# Weighing swaps in a minibinder for a Nisaea RNA-binding protein

The target is an RNA-binding protein from Nisaea, or possibly one domain of it.

Target sequence: MTRPRPHERAALEDSSGRGDRRCIATGESGDAENMIRFVIGPDGAVVPDLSEKLPGRGLWVSASRDALAEASRKRAFSRAAKQKVTVRDDLVEAIEAMLVASIQSLIGLARRAGAAIAGHAKVEDALRHHKAILLLEAADGAEEAREKLRRLSDGLPSAALLTRSELGAAFDREQTVHAAILVAGDHSKGLTARLRREFARLAGFRGDISRLGLENNG

Starting binder sequence: SIPPEDLLQFLEQLRFLEGFKSPKNQRIMFERWFEEHGVDFEEYYAGVDDDSELYDALEEFLAEVYGADQ

Backbone model:
Amino acid sequence: MTRPRPHERAALEDSSGRGDRRCIATGESGDAENMIRFVIGPDGAVVPDLSEKLPGRGLWVSASRDALAEASRKRAFSRAAKQKVTVRDDLVEAIEAMLVASIQSLIGLARRAGAAIAGHAKVEDALRHHKAILLLEAADGAEEAREKLRRLSDGLPSAALLTRSELGAAFDREQTVHAAILVAGDHSKGLTARLRREFARLAGFRGDISRLGLENNG
Amino acid sequence: SIPPEDLLQFLEQLRFLEGFKSPKNQRIMFERWFEEHGVDFEEYYAGVDDDSELYDALEEFLAEVYGADQ
């Protein structure tokens, strides 16, 4: 009874339940998990749709600064939408900020569920007792401190993409250098998957200093 | 059926995303959203618990977006 929507139709259930999409900027097909959906608003504005819940035909761009810059240079949104569109001048910065905000919100959800901690001593204890499922570190933290906790984590997924201010804000602190998501039943699995996706997309805007997508399948 | 949290998230996006802040654009997107879900809004709304967070959010949205024509 439901009519198929173009962005959901053919690729469902083949890799992550989202399927492959073609990037309007590069023409390359890839996993939708590593892309950003856009819709065109009623008056032609190009609107990022990070949660993929907005109505309308989806336009997909690889989640990276370079792909978005290329989309702008080639007027890819207008060509793919087959209409004039308005693209805000700061689209790349806006998306980067939206990804950071999304990550902070997800960490907040984990905190309220009792599944997120902050602080070097608490994180070290969680790692030693195998309670952590995702290690979070500030990108601008000391390299020596990050190496120490990474050794304790030995293959645990990790992200070092937020600044200490950004990570701190997720814990209602001015700064935080180390944090972790903890095992907390089935809720933490879904939340961790959402967090890892958001970090993976943010990596395309800030560089790839995280170990999110290729686990040591241990 | 439509999970209440999905509709709540959508209403929030309409208030804050660039390009959707006018009541006119919000009406258009709201109508498209229900059309894409294949759900008649009036029937859906009649089934929403009137002491729920969703009911309050819908009342506020409808008053702000459709009531502006008064």

All structures and effects on binding described here are computed, and none has been tested by experiment.

## Step 1: F10R and E18K

Does F10R with E18K give the target a stronger predicted partner than the starting design?

Prediction: No, a far weaker one. The binder's Phe10, in its first helix, rests against target Leu54 and Pro55, while its Glu18 only grazes the target. The variant cannot be placed reliably. Putting a charge against that nonpolar patch is a plausible cause, though the swaps are not separated. The start remains the incumbent, the best design so far.

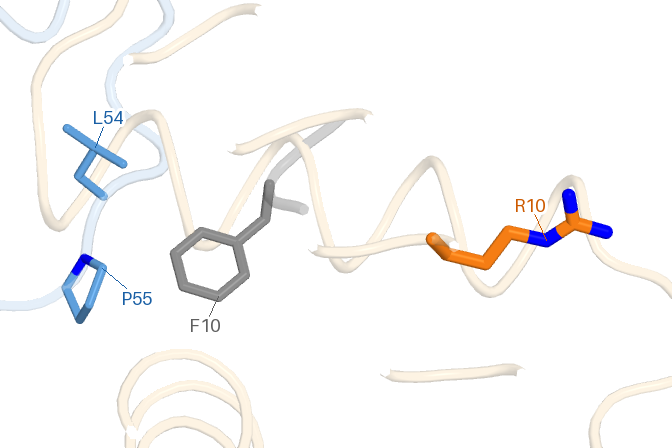
F10R overlaid on the earlier pose, with the old side chain gray, the new one orange, and target Leu54 and Pro55 blue. Dashes in these pictures mark polar contacts in a single prediction; the text counts only contacts that most of the models share.

## Step 2: K21L and D56A

Would a variant with K21L and D56A be preferred over the incumbent?

Prediction: Yes, it is expected to bind far better, and both swaps carry forward. In the binder's loop, Lys21 has no lasting contact, whereas Leu21 meets target Val47. Binder position 56, in the fourth helix, makes no steady contact either way. The pose shifts, bringing binder Phe20 to target Pro48 and the binder's Gly19 backbone into a hydrogen bond with target Arg88. The new nonpolar pairing may explain the gain, but neither swap is tested alone.

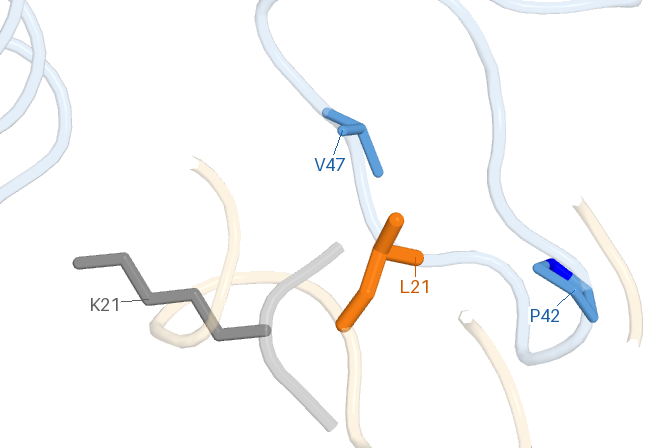
K21L near target Pro42 and Val47, with the old binder overlaid on the new pose.

## Step 3: R32P

If you tried R32P, what outcome would you anticipate?

Prediction: A large decline. Arg32, in the binder's second helix, lies against target Pro55, and proline loses that contact. The binder shifts, gaining contacts along its first helix while its Glu36 lets go of target Pro55 and Gly56. Proline lacks a backbone amide hydrogen, so it probably disturbs the helix.

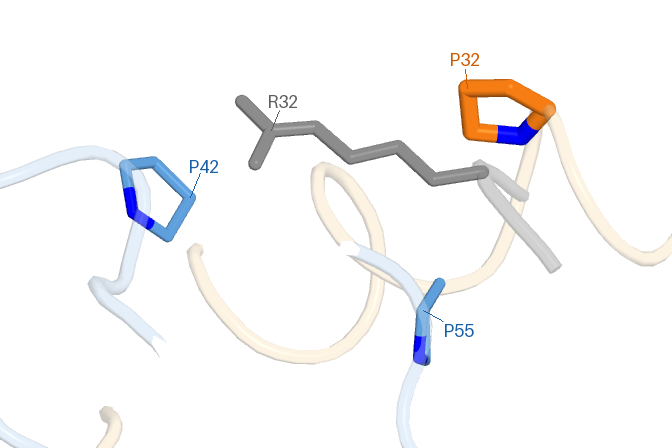
R32P with target Pro42 and Pro55.

## Step 4: S22G and N25F

Do S22G and N25F make a stronger modeled partner than the incumbent?

Prediction: No, a much weaker one. Binder Asn25, in the second helix, touches target Pro42 and hydrogen-bonds to target Asp43, while the binder's loop residue Ser22 has no regular partner. No dependable pose emerges for the variant. Phenylalanine's side chain cannot make that bond, and glycine may loosen the loop, so either could contribute.

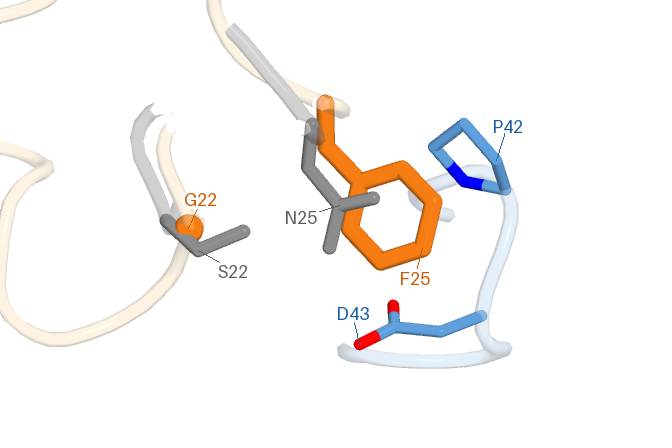
N25F and S22G with target Pro42 and Asp43.

## Step 5: W33F

Would W33F be favored over the incumbent for engaging the target?

Prediction: Yes, it binds better in the model and becomes the incumbent. Trp33, in the binder's second helix, touches target Pro55 and hydrogen-bonds to the backbone of target Lys53. Phenylalanine keeps only the Pro55 contact, but binder Asp6 and Gln9 now reach Lys53, the former through a salt bridge. The smaller ring may let the first helix settle closer.

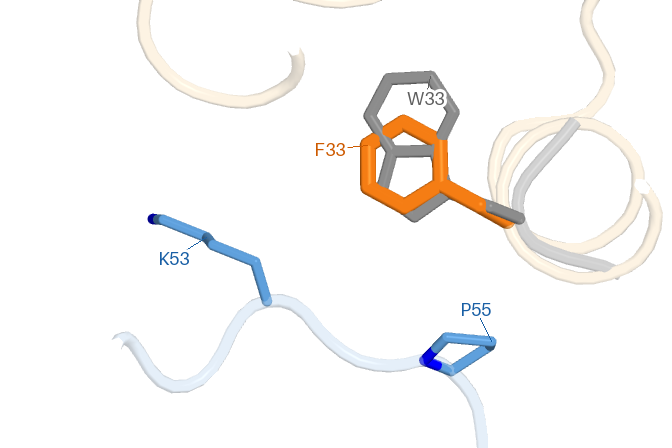
W33F with target Lys53 and Pro55.

## Step 6: F20I and L21K

What would you expect from F20I together with L21K?

Prediction: A steep decline. Binder Phe20, at the end of the first helix, nestles among target Val47, Pro48, Arg88, Leu91 and Ala94. Isoleucine reaches only target Val47 and Leu54, binder Lys21 gives up leucine's hold on Val47, and the pose moves. Together the swaps appear to strip away valuable nonpolar contact.

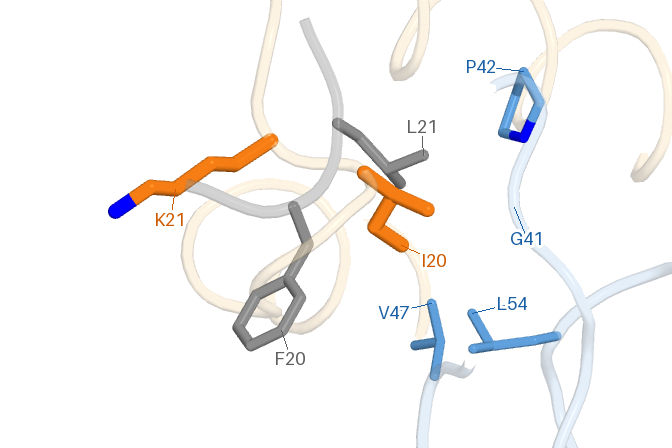
F20I and L21K near target Pro42, Val47 and Leu54, with the old binder overlaid on the new pose.

## Step 7: F10I

Can you tell whether F10I gives the target a stronger predicted partner?

Prediction: It gives a weaker one. Both side chains touch target Lys53 and Leu54. Elsewhere, Leu54 loses binder Leu17 and gains binder Gln13, so the contacts offer no clear explanation. Isoleucine branches close to the backbone, which may suit this helical site poorly.

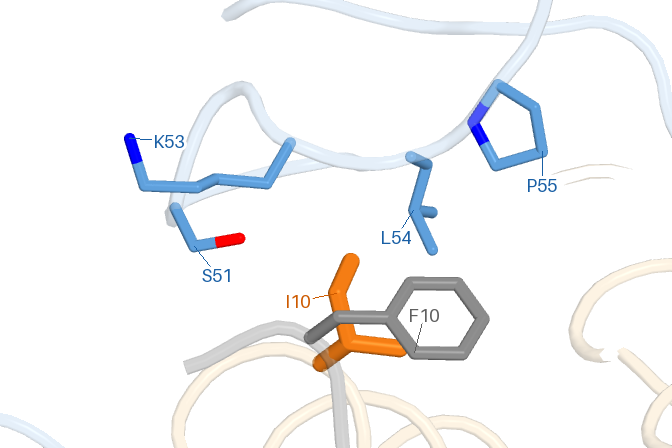
F10I with target Ser51, Lys53, Leu54 and Pro55.

## Step 8: F33N

Would the F33N variant be preferred over the incumbent?

Prediction: No, the incumbent is expected to bind better. Asparagine still touches target Pro55, but binder Asp6 and Gln9 no longer lie against target Lys53, and binder Gln13 loses its hydrogen bond to the target's Leu50 backbone. With tryptophan also behind phenylalanine, this position seems to favor a medium-sized nonpolar ring.

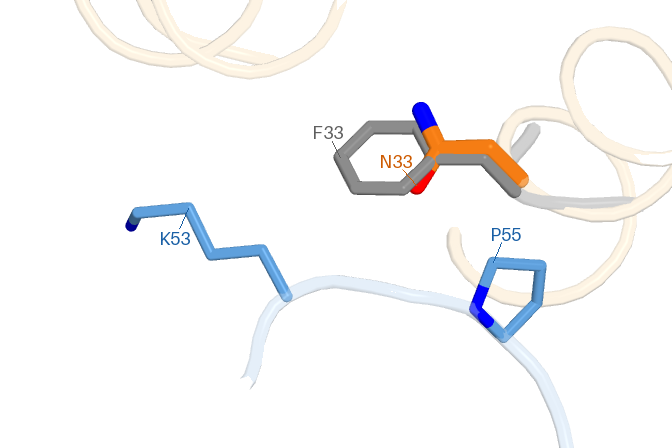
F33N with target Lys53 and Pro55.

## Step 9: N25Q and I28K

How would you expect binding to respond to N25Q and I28K?

Prediction: A decline. Binder Gln25 keeps asparagine's contacts with target Pro42 and Asp43 and adds a hydrogen bond to the Pro42 backbone. One turn along the helix, binder Lys28 touches Pro42 as isoleucine does, but binder Phe20 loses target Val47. Lysine may suit the nonpolar proline ring less well; in any case, an extra hydrogen bond guarantees no gain.

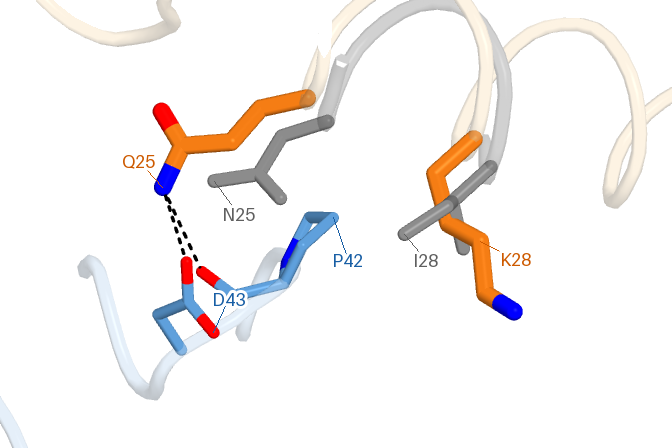
N25Q and I28K with target Pro42 and Asp43.

## Step 10: D6R

Does D6R offer the target a stronger modeled partner than the incumbent?

Prediction: No, a far weaker one. Asp6, in the binder's first helix, forms a salt bridge with target Lys53. Arginine still touches that lysine but sets one positive charge beside another, and binder Gln9 and Phe10 lose contact with it. Trading attraction for repulsion is the likely cause.

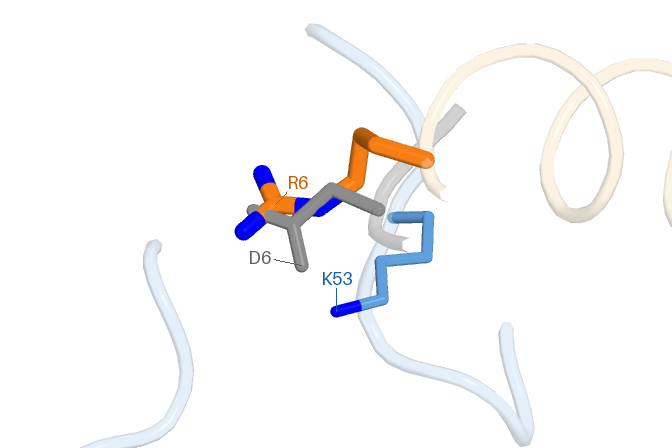
D6R with target Lys53.

## Step 11: F16L and L17S

Would you choose F16L with L17S over the incumbent?

Prediction: Yes, computed binding improves, and both swaps carry forward. In the binder's first helix, Phe16 touches only target Ala101, whereas Leu16 also reaches Met98 and Ser102 on the same target helix. Binder Ser17 merely brushes target Val47, Pro48, Leu54 and Met98, which Leu17 presses against. Binder Gln13 and Leu14 pick up Leu54, and Gln13 rearranges its hydrogen bonds, gaining one to the target's Pro48 backbone. A better fit at 16, extra room at 17, or both could be responsible.

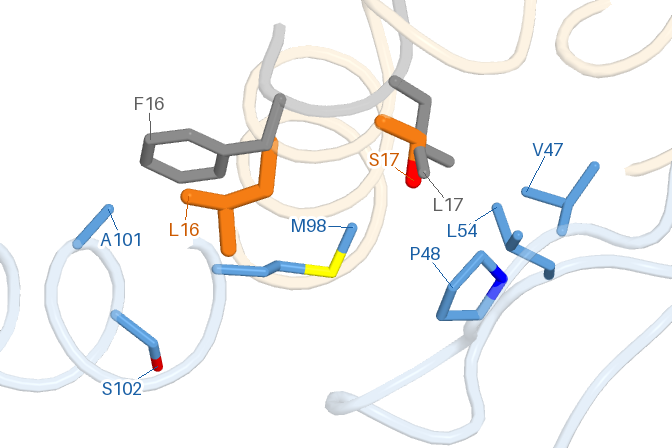
F16L and L17S with target Val47, Pro48, Leu54, Met98, Ala101 and Ser102.

## Step 12: F10Y and N25W

If you tried F10Y with N25W, what would you anticipate?

Prediction: A large decline. Binder Tyr10 keeps target Lys53 and Leu54 and adds Pro55. Binder Trp25 spreads over target Gly41, Pro42 and Asp43 but lacks asparagine's hydrogen bond. The salt bridge from binder Glu5 to target Arg194 also disappears. The added bulk apparently fails to repay the lost polar contacts, though neither swap can be singled out.

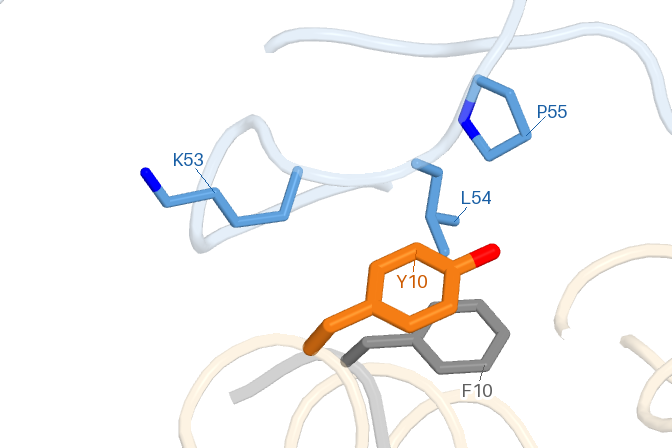
F10Y with target Lys53, Leu54 and Pro55.

## Step 13: Q13T and R15S

Are Q13T and R15S expected to make a stronger partner?

Prediction: No, a weaker one. From the first helix, binder Gln13 hydrogen-bonds to the backbone of target Pro48, Leu50 and Ser51. Threonine bonds only to Ser51, probably being too short to span this loop. Binder Arg15 just skims target Ser105, so losing that contact with serine seems the lesser change.

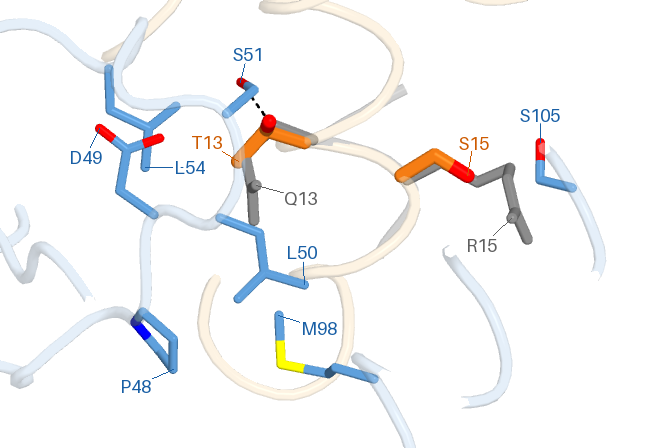
Q13T and R15S with target Pro48, Leu50, Ser51 and Ser105.

## Step 14: L7A and F10L

Would L7A with F10L be preferred for engaging the target?

Prediction: No, modeled binding is about equal, so the incumbent stays. Binder position 7 has no persistent contact before or after. Binder Leu10 keeps target Lys53 and loses Leu54, suggesting that the aromatic ring is dispensable here.

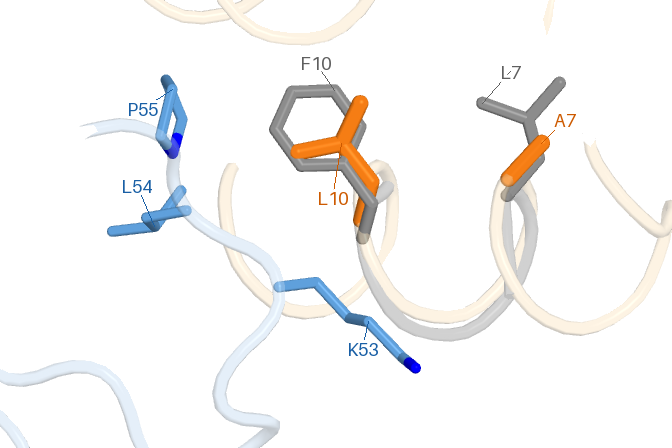
F10L and L7A with target Lys53, Leu54 and Pro55.

## Step 15: F10L and R15K

What outcome do you foresee for F10L with R15K?

Prediction: Essentially no change, and neither swap is kept. Binder Leu10 touches target Lys53 and Leu54, as phenylalanine does. Binder Lys15 drops arginine's faint contact with target Ser105, while binder Glu12 trades its Ser105 hydrogen bond for a salt bridge with target Arg194, perhaps an even exchange.

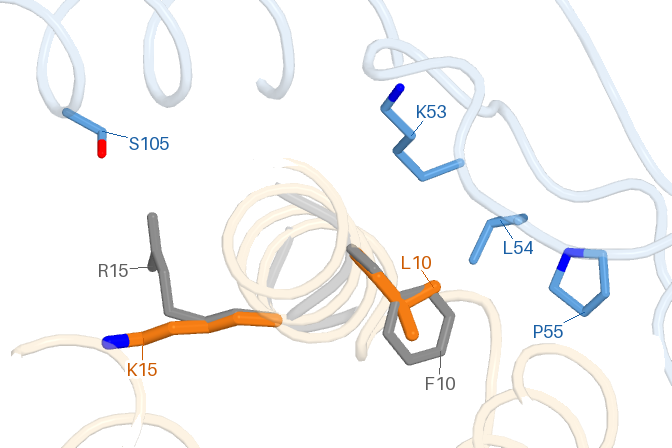
F10L and R15K with target Lys53, Leu54, Pro55 and Ser105.

## Step 16: F10L and R32E

Does F10L with R32E yield a stronger predicted partner than the incumbent?

Prediction: No, an equivalent one, so the incumbent stays. Binder Leu10 preserves the contacts with target Lys53 and Leu54, and binder Glu32 leans on target Pro55 as arginine does. Set beside R32P, this suggests that an intact helix matters more than charge at position 32.

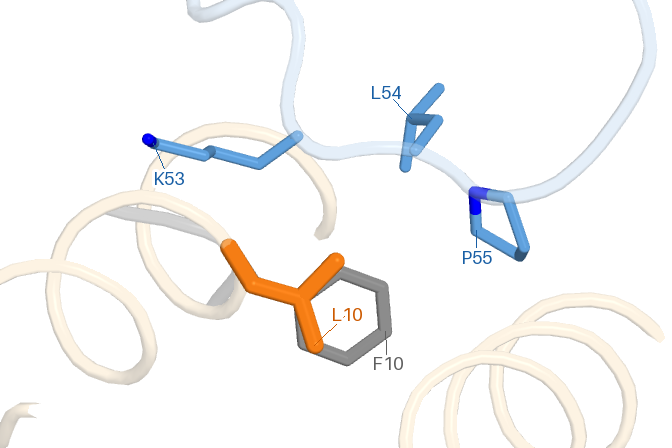
F10L with target Lys53, Leu54 and Pro55.

## Step 17: R15G and M29Y

Would a variant with R15G and M29Y be favored?

Prediction: No, the incumbent is expected to bind far better. Met29, in the binder's second helix, spans target Pro42, Leu54 and Pro55. Tyrosine loses Leu54 while adding target Gly41 and a hydrogen bond to the target's Ile40 backbone. Binder Gly15 makes no lasting contact, and binder Glu36 loses its bond to target Gly56. The rigid ring may fit poorly, or glycine may destabilize the first helix.

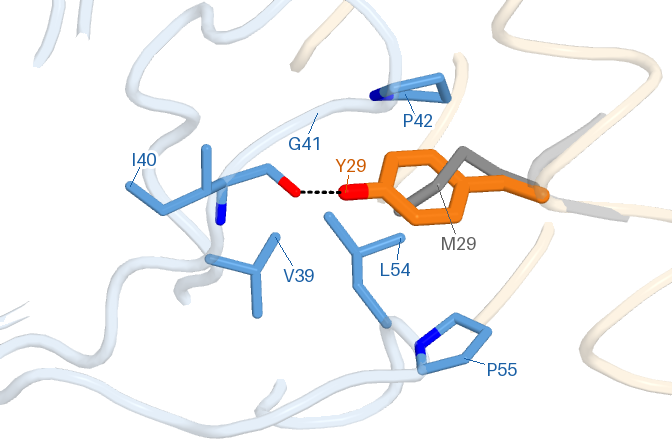
M29Y with target Ile40, Gly41, Pro42, Leu54 and Pro55.

## Step 18: D6T and S17A

What would you anticipate from D6T with S17A?

Prediction: Essentially no change, and neither swap is kept. Binder Thr6 touches target Lys53 without the salt bridge, and binder Ala17, like serine, only grazes target Val47, Pro48 and Met98. Either the bridge is dispensable or alanine offsets its loss.

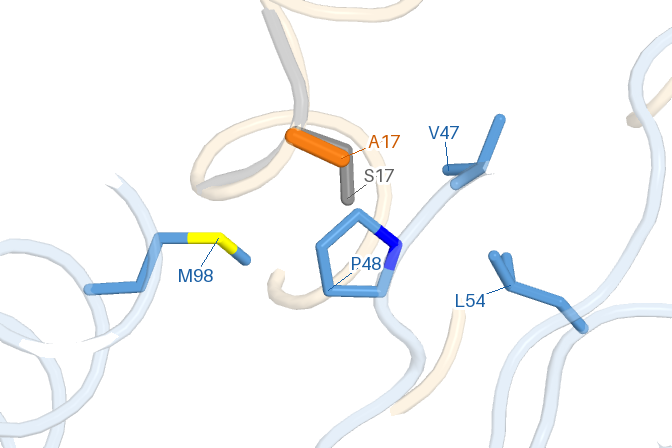
S17A with target Val47, Pro48, Leu54 and Met98.

## The design with F16L, L17S, K21L, W33F and D56A

The best design overall comes from step 11. It is predicted to bind far better than the start, and its interface is modeled with confidence.

Final binder sequence: SIPPEDLLQFLEQLRLSEGFLSPKNQRIMFERFFEEHGVDFEEYYAGVDDDSELYAALEEFLAEVYGADQ

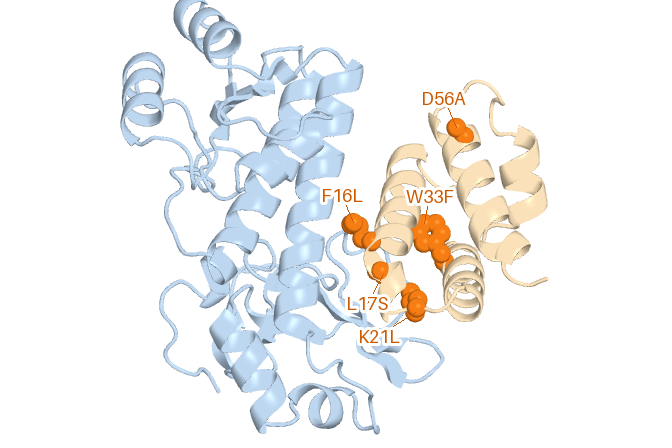
The whole final complex, with the target pale blue, the binder pale orange, and side chains that differ from the start as orange spheres.

## What this target wants from a binder

The predictions favor nonpolar side chains on the target's nonpolar patches, although much of the evidence comes from paired swaps. Binder Phe20 and Leu21 cover the area around target Val47, and binder Leu16, beside a small residue at 17, meets the target helix bearing Met98. Near target Lys53 to Pro55, binder position 10 accepts phenylalanine or leucine, while isoleucine falls behind. At binder position 33, phenylalanine beats tryptophan and asparagine. Binder Ile28 and Met29 cover target Pro42.

Among polar residues, the predictions favor binder Gln13, long enough to reach the target backbone from Pro48 to Ser51, and binder Asn25 beside target Asp43. Binder position 6 does well with aspartate and, alongside S17A, tolerates threonine.

The clearest things to avoid in the binder are a positive charge at 6, facing target Lys53, and a proline in the helix at 32. Variants with arginine or tyrosine at 10, or aromatic rings at 25 or 29, also have much weaker predicted binding, though each carries a second swap.